Minibinder mutations against ATP synthase subunit delta

The target is ATP synthase subunit delta from Waddlia chondrophila, or possibly one domain of it. The binding site is a largely helical surface with adjoining loops, and the binder is a 66-residue helical miniprotein.

Target sequence: MTKASTKYAGILFFLALKKQELETYLFQLQEIKKITSNTHLQEAFASPLVPLQAKKNVLELLFKDKVKEEILLFLKILTEQKKISLITEVIEEFSIKMKKQMGILSIKLISAEKIDEENKLLLQNKLEAKYNKKIEFYEEQSSKIIGGMILLFPNGKILDKSLKTCLEHLRKHLKKGKRHAA

Starting binder: MSKEEKKLKKLVKKVKKELKKIYKAKGKPYSEEKAKKFIELAEFLLSMGFSPEVIVKVIVFLFAYQ

Predicted structure:
């Protein structure tokens, strides 16, 4: 995270707040993040062999009909300053600012299998009641999780409800019982 | 073959044709490694919902100078 990315995120957030368009800006910035995360596109934009005008034309082709004019202009300015590589950081910082403004608690769900919507809603309702905040889930599937799920909170808190952790707790409990039975 | 697989196959064919035109026009040796990267980018952009016409233009702008 850089001072430059913090400055750019602040500028975008101020504009979005002044226009009362925070949700619109977030949606469009997330679309930009999805597209600009492609490594081949990143390499092409980093290449000095590709002229600035060609890079600007690509931004027009990709984003003119997807984002507000001022957001497209912002992307062109970052490209002119050879700072387009900061765009992911800028978008992440904007998202954090917006979620703080809206009182949203974002929780990452890591599981081996996609969680069905009914169970996800039940979990959301329980967490909303517990933390008195709006809950948003980011789902991630990982083959390293045999069963259950892991919840990652923004403050670094981890709730590990995976099968591996449950089995390890059982294993410890059995060792403790052996000592007491002697 | 699904409709989506046919659309992808047509896009890949069009991208390769445009890349070969660029190599020929510049007199540069064809680079299988660079062509593969741009074909992968084209496939990604198709999965993101971009039209084949837009995708081909993007690839040409980025590749013409490499």
């Amino acid at each position: 995270m850089t001072k430059a990315s913090t400055k750019y995120a602040g500028i975008l957030f101020f504009l979005a707040l002044k226009k009362q368009e925070l949700e619109t800006y977030l949606f469009q910035l997330q679309e930009i993040k999805k597209i600009t995360s492609n490594t081949h596109l990143q390499e092409a934009f980093a290449s000095p062999l590709v002229p600035l005008q060609a890079k600007k034309n690509v931004l027009e082709l990709l984003f003119k009909d997807k984002v507000k004019e001022e957001i497209l202009l912002f992307l062109k300015i970052l490209t002119e300053q050879k700072k387009i590589s900061l765009i992911t950081e800028v978008i992440e910082e904007f998202s954090i600012k917006m979620k703080k403004q809206m009182g949203i608690l974002s929780i990452k769900l890591i599981s081996a299998e996609k969680i069905d919507e009914e169970n996800k809603l039940l979990l959301q309702n329980k967490l909303e009641a517990k933390y008195n905040k709006k809950i948003e889930f980011y789902e991630e599937q990982s083959s390293k999780i045999i069963g259950g799920m892991i919840l990652l909170f923004p403050n670094g808190k981890i709730l590990d409800k995976s099968l591996k952790t449950c089995l390890e707790h059982l294993r410890k409990h059995l060792k403790k019982g052996k000592r007491h039975a002697a | 073959m699904s409709k989506e697989e046919k659309k992808l196959k047509k896009l890949v064919k069009k991208v390769k044709k445009e890349l070969k035109k660029i190599y020929k026009a510049k007199g540069k040796p064809y680079s299988e490694e660079k062509a593969k990267k741009f074909i992968e980018l084209a496939e990604f952009l198709l999965s993101m919902g971009f039209s084949p016409e837009v995708i081909v233009k993007v690839i040409v702008f980025l590749f013409a100078y490499q």

All structures and binding outcomes here come from computation, and none has been measured. Each mutant is built on and compared with the template, the best design up to that point. Mutations always refer to binder residues.

1. Phe50→Arg with Ile55→Val leaves predicted stability about unchanged. In the loop between binder helices 2 and 3, Phe50 touches target Ile35, Leu62 and Lys66. Arginine gives up Ile35 and hydrogen-bonds to the target Leu62 backbone, a gain perhaps offset by placing its positive charge near Lys66. Position 55, in helix 3, has no consistent target contact with either side chain.

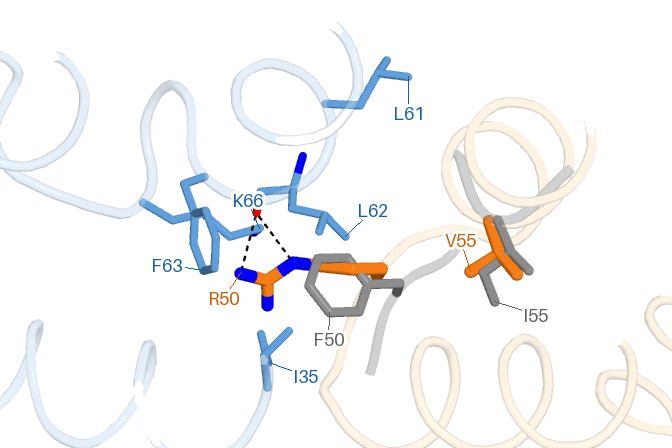
Phe50→Arg and Ile55→Val near target Ile35, Leu62 and Lys66, with old side chains in gray, new ones in orange and target residues in blue. Dashes in these pictures mark polar contacts in a single prediction; the text follows the consensus of the predictions, so the two can differ.

2. Leu62→Tyr, in helix 3, is predicted to destabilize the complex severely. Leucine rests against target Ala44 and Val58, while tyrosine keeps Ala44 but trades Val58 for Val50. Binder Phe61 also loses target Ala54, although binder Leu41 gains target His40. The tyrosine hydroxyl may be poorly accommodated among these nonpolar side chains.

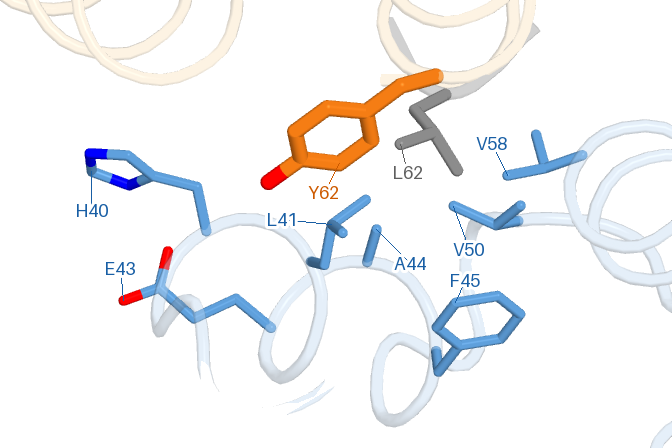
Leu62→Tyr beside target Ala44, Val50 and Val58.

3. With Val58→Trp and Tyr65→Val, both in helix 3, the binder is far less likely to bind, by the model. In the template, binder Val58 nestles among target Val58, Leu61 and Leu62, and Tyr65 covers target Val50 and Pro51. The mutant cannot be placed reliably, so its contacts are unknown. Tryptophan is plausibly too bulky for valine's space, but the two mutations are not separated.

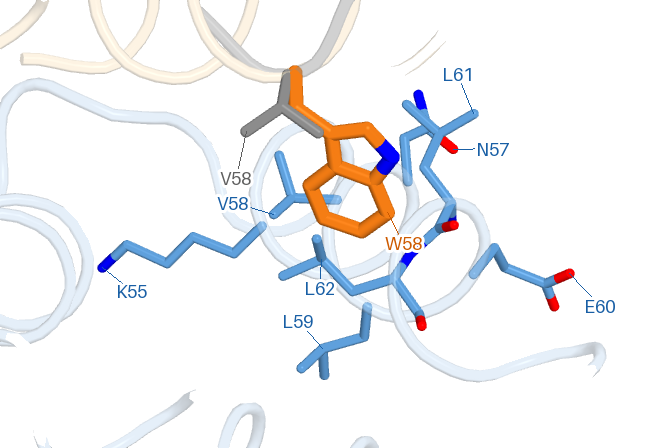
Val58→Trp, overlaid on the template's pose, with target Val58, Leu61 and Leu62.

4. The helix 2 pair Lys37→His and Met48→Ala is inferior by the score. Lys37 lies against target His40 and forms a salt bridge with target Glu43. Histidine hydrogen-bonds to His40 but loses the salt bridge, and alanine falls short of target Ile35, which methionine reaches. Either loss could contribute.

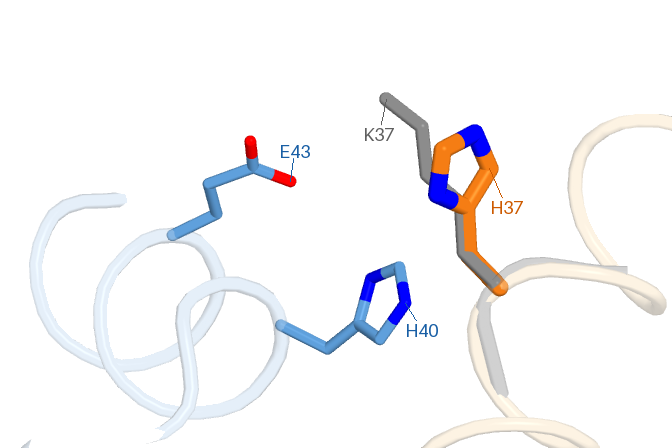
Lys37→His with target His40 and Glu43.

5. Phe61→Ile with Leu62→Phe is predicted to stabilize the complex. Of these helix 3 neighbors, Ile61 retains target Ala54 and Val58 while releasing Asn57 and Leu61. Phe62 keeps target Ala44 and Val58 and extends to Leu41, Phe45 and Val50. A ring without a hydroxyl seems to suit this hydrophobic pocket, and the smaller neighbor may help make room. The pair becomes part of the template.

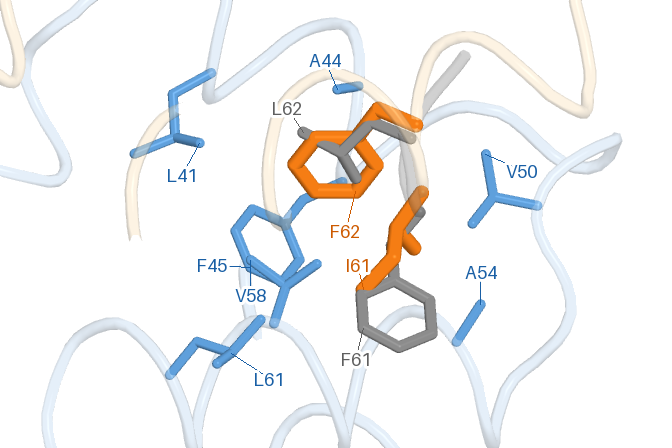
Leu62→Phe and Phe61→Ile among target Leu41, Ala44, Phe45, Val50, Ala54 and Val58.

6. Phe50→Lys, Ile61→Leu and Phe62→Leu together are about level with the template by the score. Loop residue Lys50 hydrogen-bonds to the target Leu62 backbone, as arginine does, and loses target Ile35 and Lys66. Binder Leu61 exchanges target Ala54 for Asn57, and binder Leu62 reaches only target Ala44 and Val58. The hydrogen bond may compensate for the reduced packing, or that packing may be dispensable. The template stays.

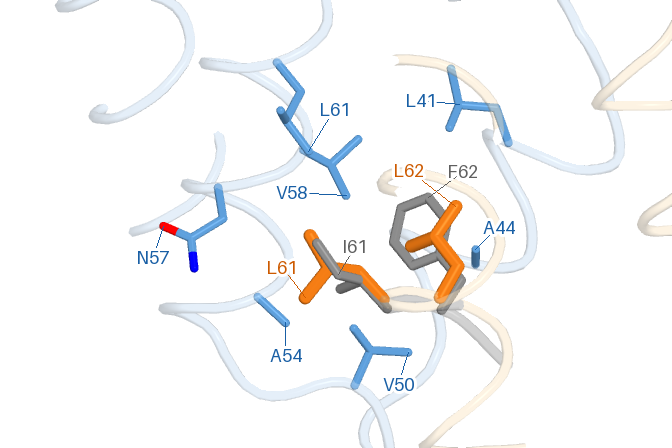
Phe62→Leu and Ile61→Leu with target Ala44, Ala54, Asn57 and Val58.

7. Combining Phe62→Leu and Tyr65→Ser makes little difference to the modelled likelihood of binding. Leucine again withdraws to target Ala44 and Val58. Serine, near the end of helix 3, keeps target Val50 but loses Pro51, while binder Gln66 picks up Val50. Neither aromatic ring appears essential here, which makes Trp58 the likelier culprit in mutant 3.

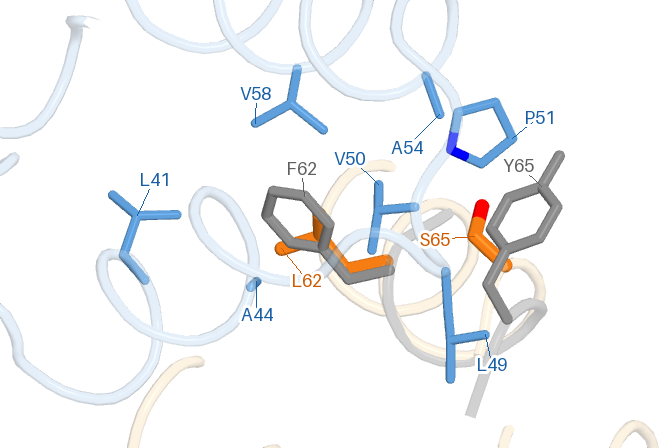
Phe62→Leu and Tyr65→Ser near target Ala44, Val50, Pro51 and Val58.

8. The combination of Lys6→Arg, Phe50→Arg and Val54→Thr is superior by the score. Position 6, in helix 1, stays clear of the target. Arg50 again trades target Ile35 for a hydrogen bond to the target Leu62 backbone, close to the like charge of Lys66. Thr54, in helix 3, preserves valine's contact with target Leu61, and binder Met48 gains target Lys34. Since Arg50 also appears in the neutral mutant 1, it cannot take the credit alone. All three mutations are carried forward.

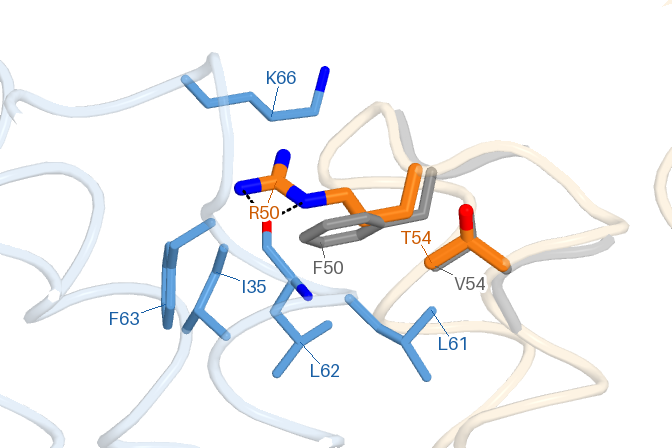
Phe50→Arg and Val54→Thr beside target Ile35, Leu61, Leu62 and Lys66.

9. On its own, Lys37→His is predicted to destabilize the complex. Both side chains touch target His40, and this template shows no salt bridge to Glu43. The mutant even adds contacts, from binder Leu41 to target His40 and from binder Tyr65 to target Ala54. The contacts therefore do not explain the decline, though a shorter, mostly uncharged side chain may fit this edge of the site less well.

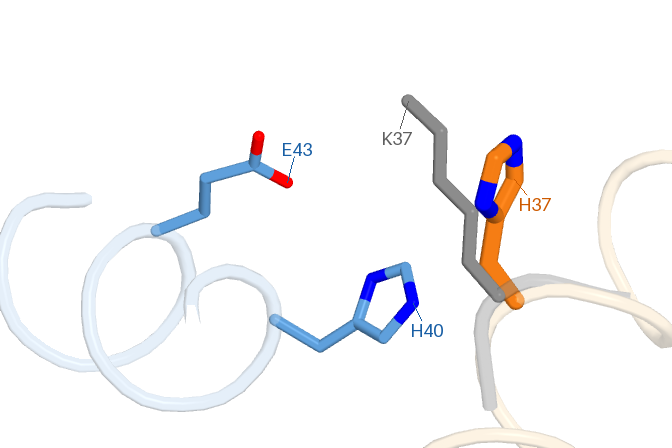
Lys37→His next to target His40 and Glu43.

10. Lys10→Arg, Leu45→Ile and Met48→Ala give a mutant that is greatly inferior by the score. Position 10, in helix 1, is outside the interface. In helix 2, Ile45 still meets target Leu62, while Ala48 retains target Ile35 but loses Lys34. Binder Leu41 gains target His40, and binder Arg50 no longer brings its charge close to target Lys66, yet neither rescues the design. Losing methionine's bulk could be costly, as could isoleucine's β-branch, which is less favorable in a helix than leucine's shape.

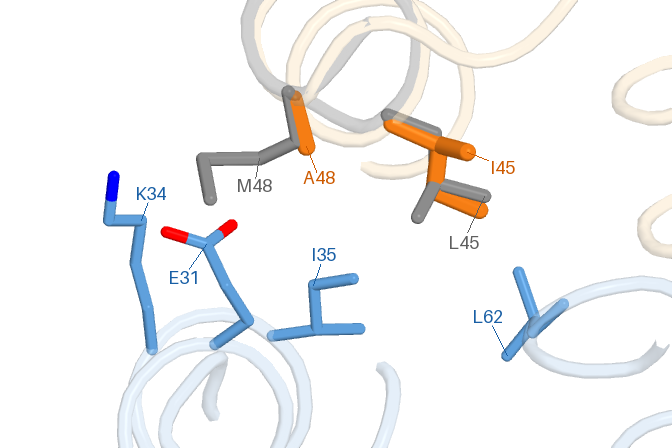
Met48→Ala and Leu45→Ile with target Lys34, Ile35 and Leu62.

11. By the model, a binder carrying Leu41→Gly, Leu45→Ile and Ile61→Val is much less likely to bind. In the template, helix 2 residues Leu41 and Leu45 touch target Leu41 and Leu62 respectively, and Ile61 in helix 3 touches target Ala54 and Val58. No dependable bound arrangement emerges for the mutant. Glycine removes a hydrophobic side chain and tends to loosen helices, and valine shortens another, but the damage cannot be assigned to one mutation.

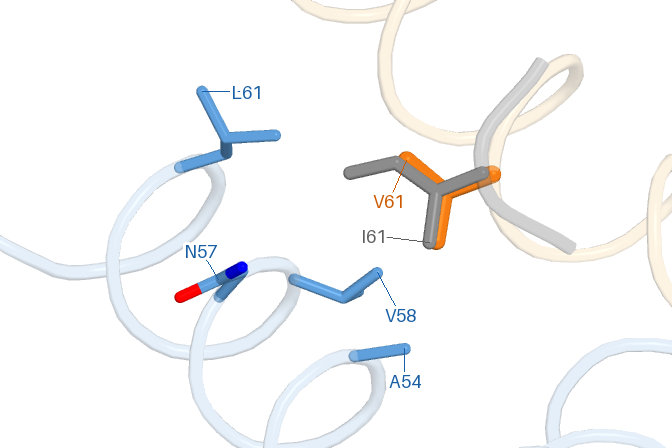
Ile61→Val near target Ala54, Asn57, Val58 and Leu61.

12. Lys16→Ala with Lys37→His lowers the predicted stability of the complex. Position 16, in helix 1, does not engage the target before or after. His37 keeps the contact with target His40 and adds a hydrogen bond, and binder Leu41 also reaches His40. Given mutant 9, histidine is the likely liability, and its hydrogen bond seems insufficient compensation.

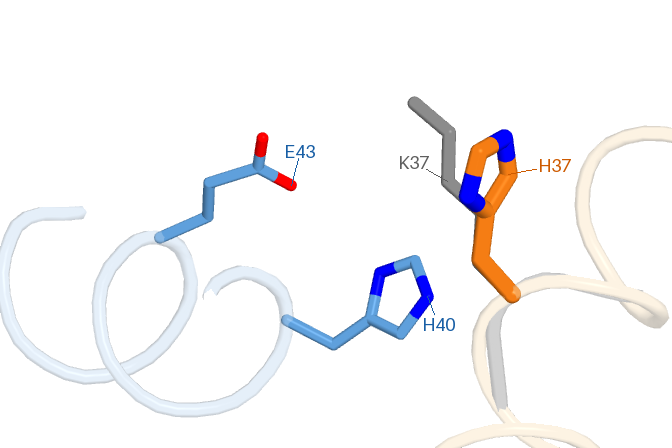
Lys37→His facing target His40 and Glu43.

13. Phe63→Ala makes the binder more likely to bind, by the model. Neither side chain at this helix 3 position makes a lasting contact with the target, so the interface offers no explanation. Alanine favors helices, and removing the ring might let the binder's own helices settle better. Ala63 joins the template.

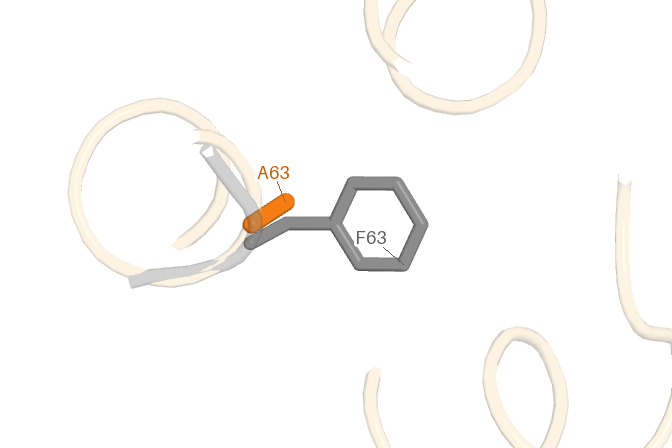
Phe63→Ala, with no target residue near enough to be drawn.

14. Lys37→Gln with Phe62→Leu neither stabilizes nor destabilizes the predicted complex appreciably. Glutamine maintains the helix 2 contact with target His40. Leucine gives up target Leu41, Phe45 and Val50, while binder Gln66 gains target Ala44. Because uncharged glutamine is tolerated in this pair, histidine's problem at position 37 may be shape more than charge. The template is retained.

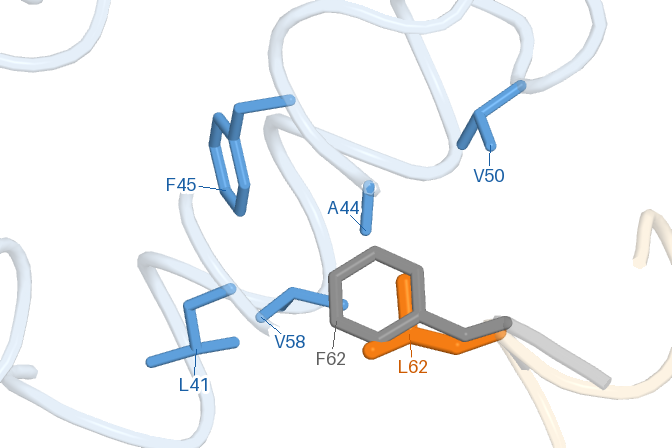
Phe62→Leu with target Leu41, Ala44, Phe45, Val50 and Val58.

15. For Lys57→Asp, in helix 3, the prediction is a strongly destabilized complex. Both residues touch target Leu61, so no lost contact accounts for it. Lysine's long aliphatic stem is probably a better neighbor for leucine than a short carboxylate. Aspartate also reverses the charge and is a poor helix former.

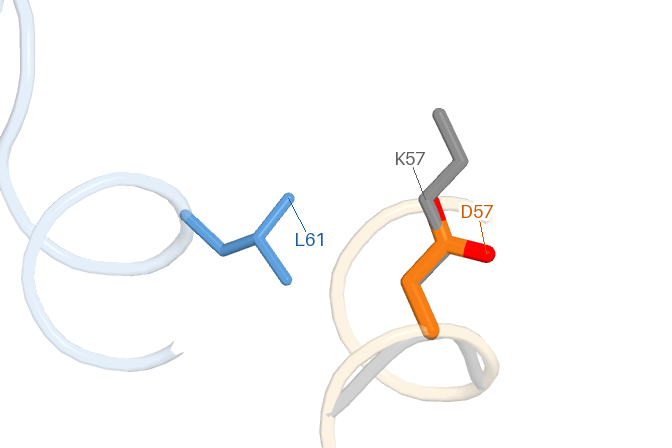
Lys57→Asp against target Leu61.

16. By the score, Leu45→Ile with Leu46→Phe is far inferior. Within helix 2, Ile45 keeps target Leu62, and position 46 remains off the interface. Binder Arg50 loses its side-chain packing against target Leu62, suggesting a shift in the adjoining loop. Every mutant with Ile45 fares very poorly, but it never appears alone, and Phe46 could also crowd the binder's fold.

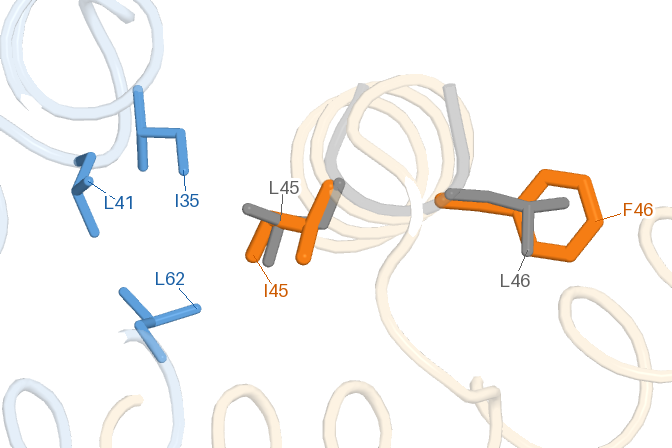
Leu45→Ile and Leu46→Phe near target Ile35, Leu41 and Leu62.

The best design overall is mutant 13, which carries Lys6→Arg, Phe50→Arg, Val54→Thr, Phe61→Ile, Leu62→Phe and Phe63→Ala. It is far superior to the starting binder by the score, and its interface is predicted with confidence.

Final binder: MSKEERKLKKLVKKVKKELKKIYKAKGKPYSEEKAKKFIELAEFLLSMGRSPETIVKVIVIFAAYQ

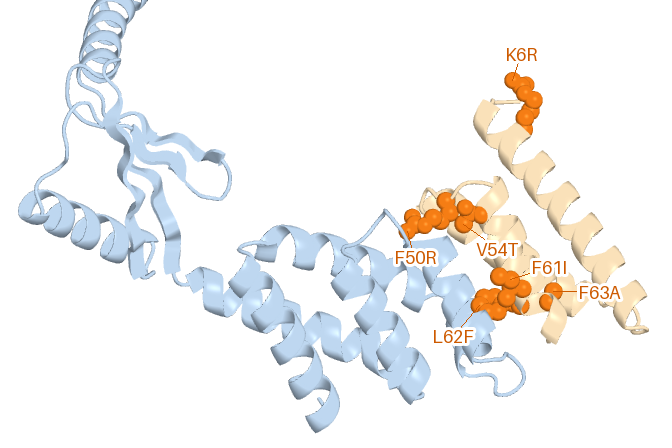
The final complex, with the target in pale blue, the binder in pale orange and side chains that differ from the start as orange spheres.

The predictions favor a hydrophobic face built from binder helices 2 and 3. On helix 3, that means a compact Val58 against target Val58, Leu61 and Leu62, an aliphatic Ile61 by target Ala54, and Phe62 in the pocket around target Ala44, where leucine is also tolerated. On helix 2, the favored design keeps Leu41, Phe44, Leu45 and Met48 along target Lys34, Ile35, Asn38, Leu41 and Leu62.

At the edges, the predictions favor long side chains: Lys57 over target Leu61, and Lys37, or possibly glutamine, beside target His40, which also hydrogen-bonds to binder Glu40. Arg50 can bond to the target backbone, Thr54 fits against target Leu61, and position 65 accepts tyrosine or serine. Away from the interface, alanine is preferred to phenylalanine at position 63.

The clearest mutations to avoid are His37, Asp57 and Tyr62, each unfavorable by itself in the model. Trp58, Gly41, Ile45 and Ala48 are also suspect, although their poor predictions come only in combination with other mutations.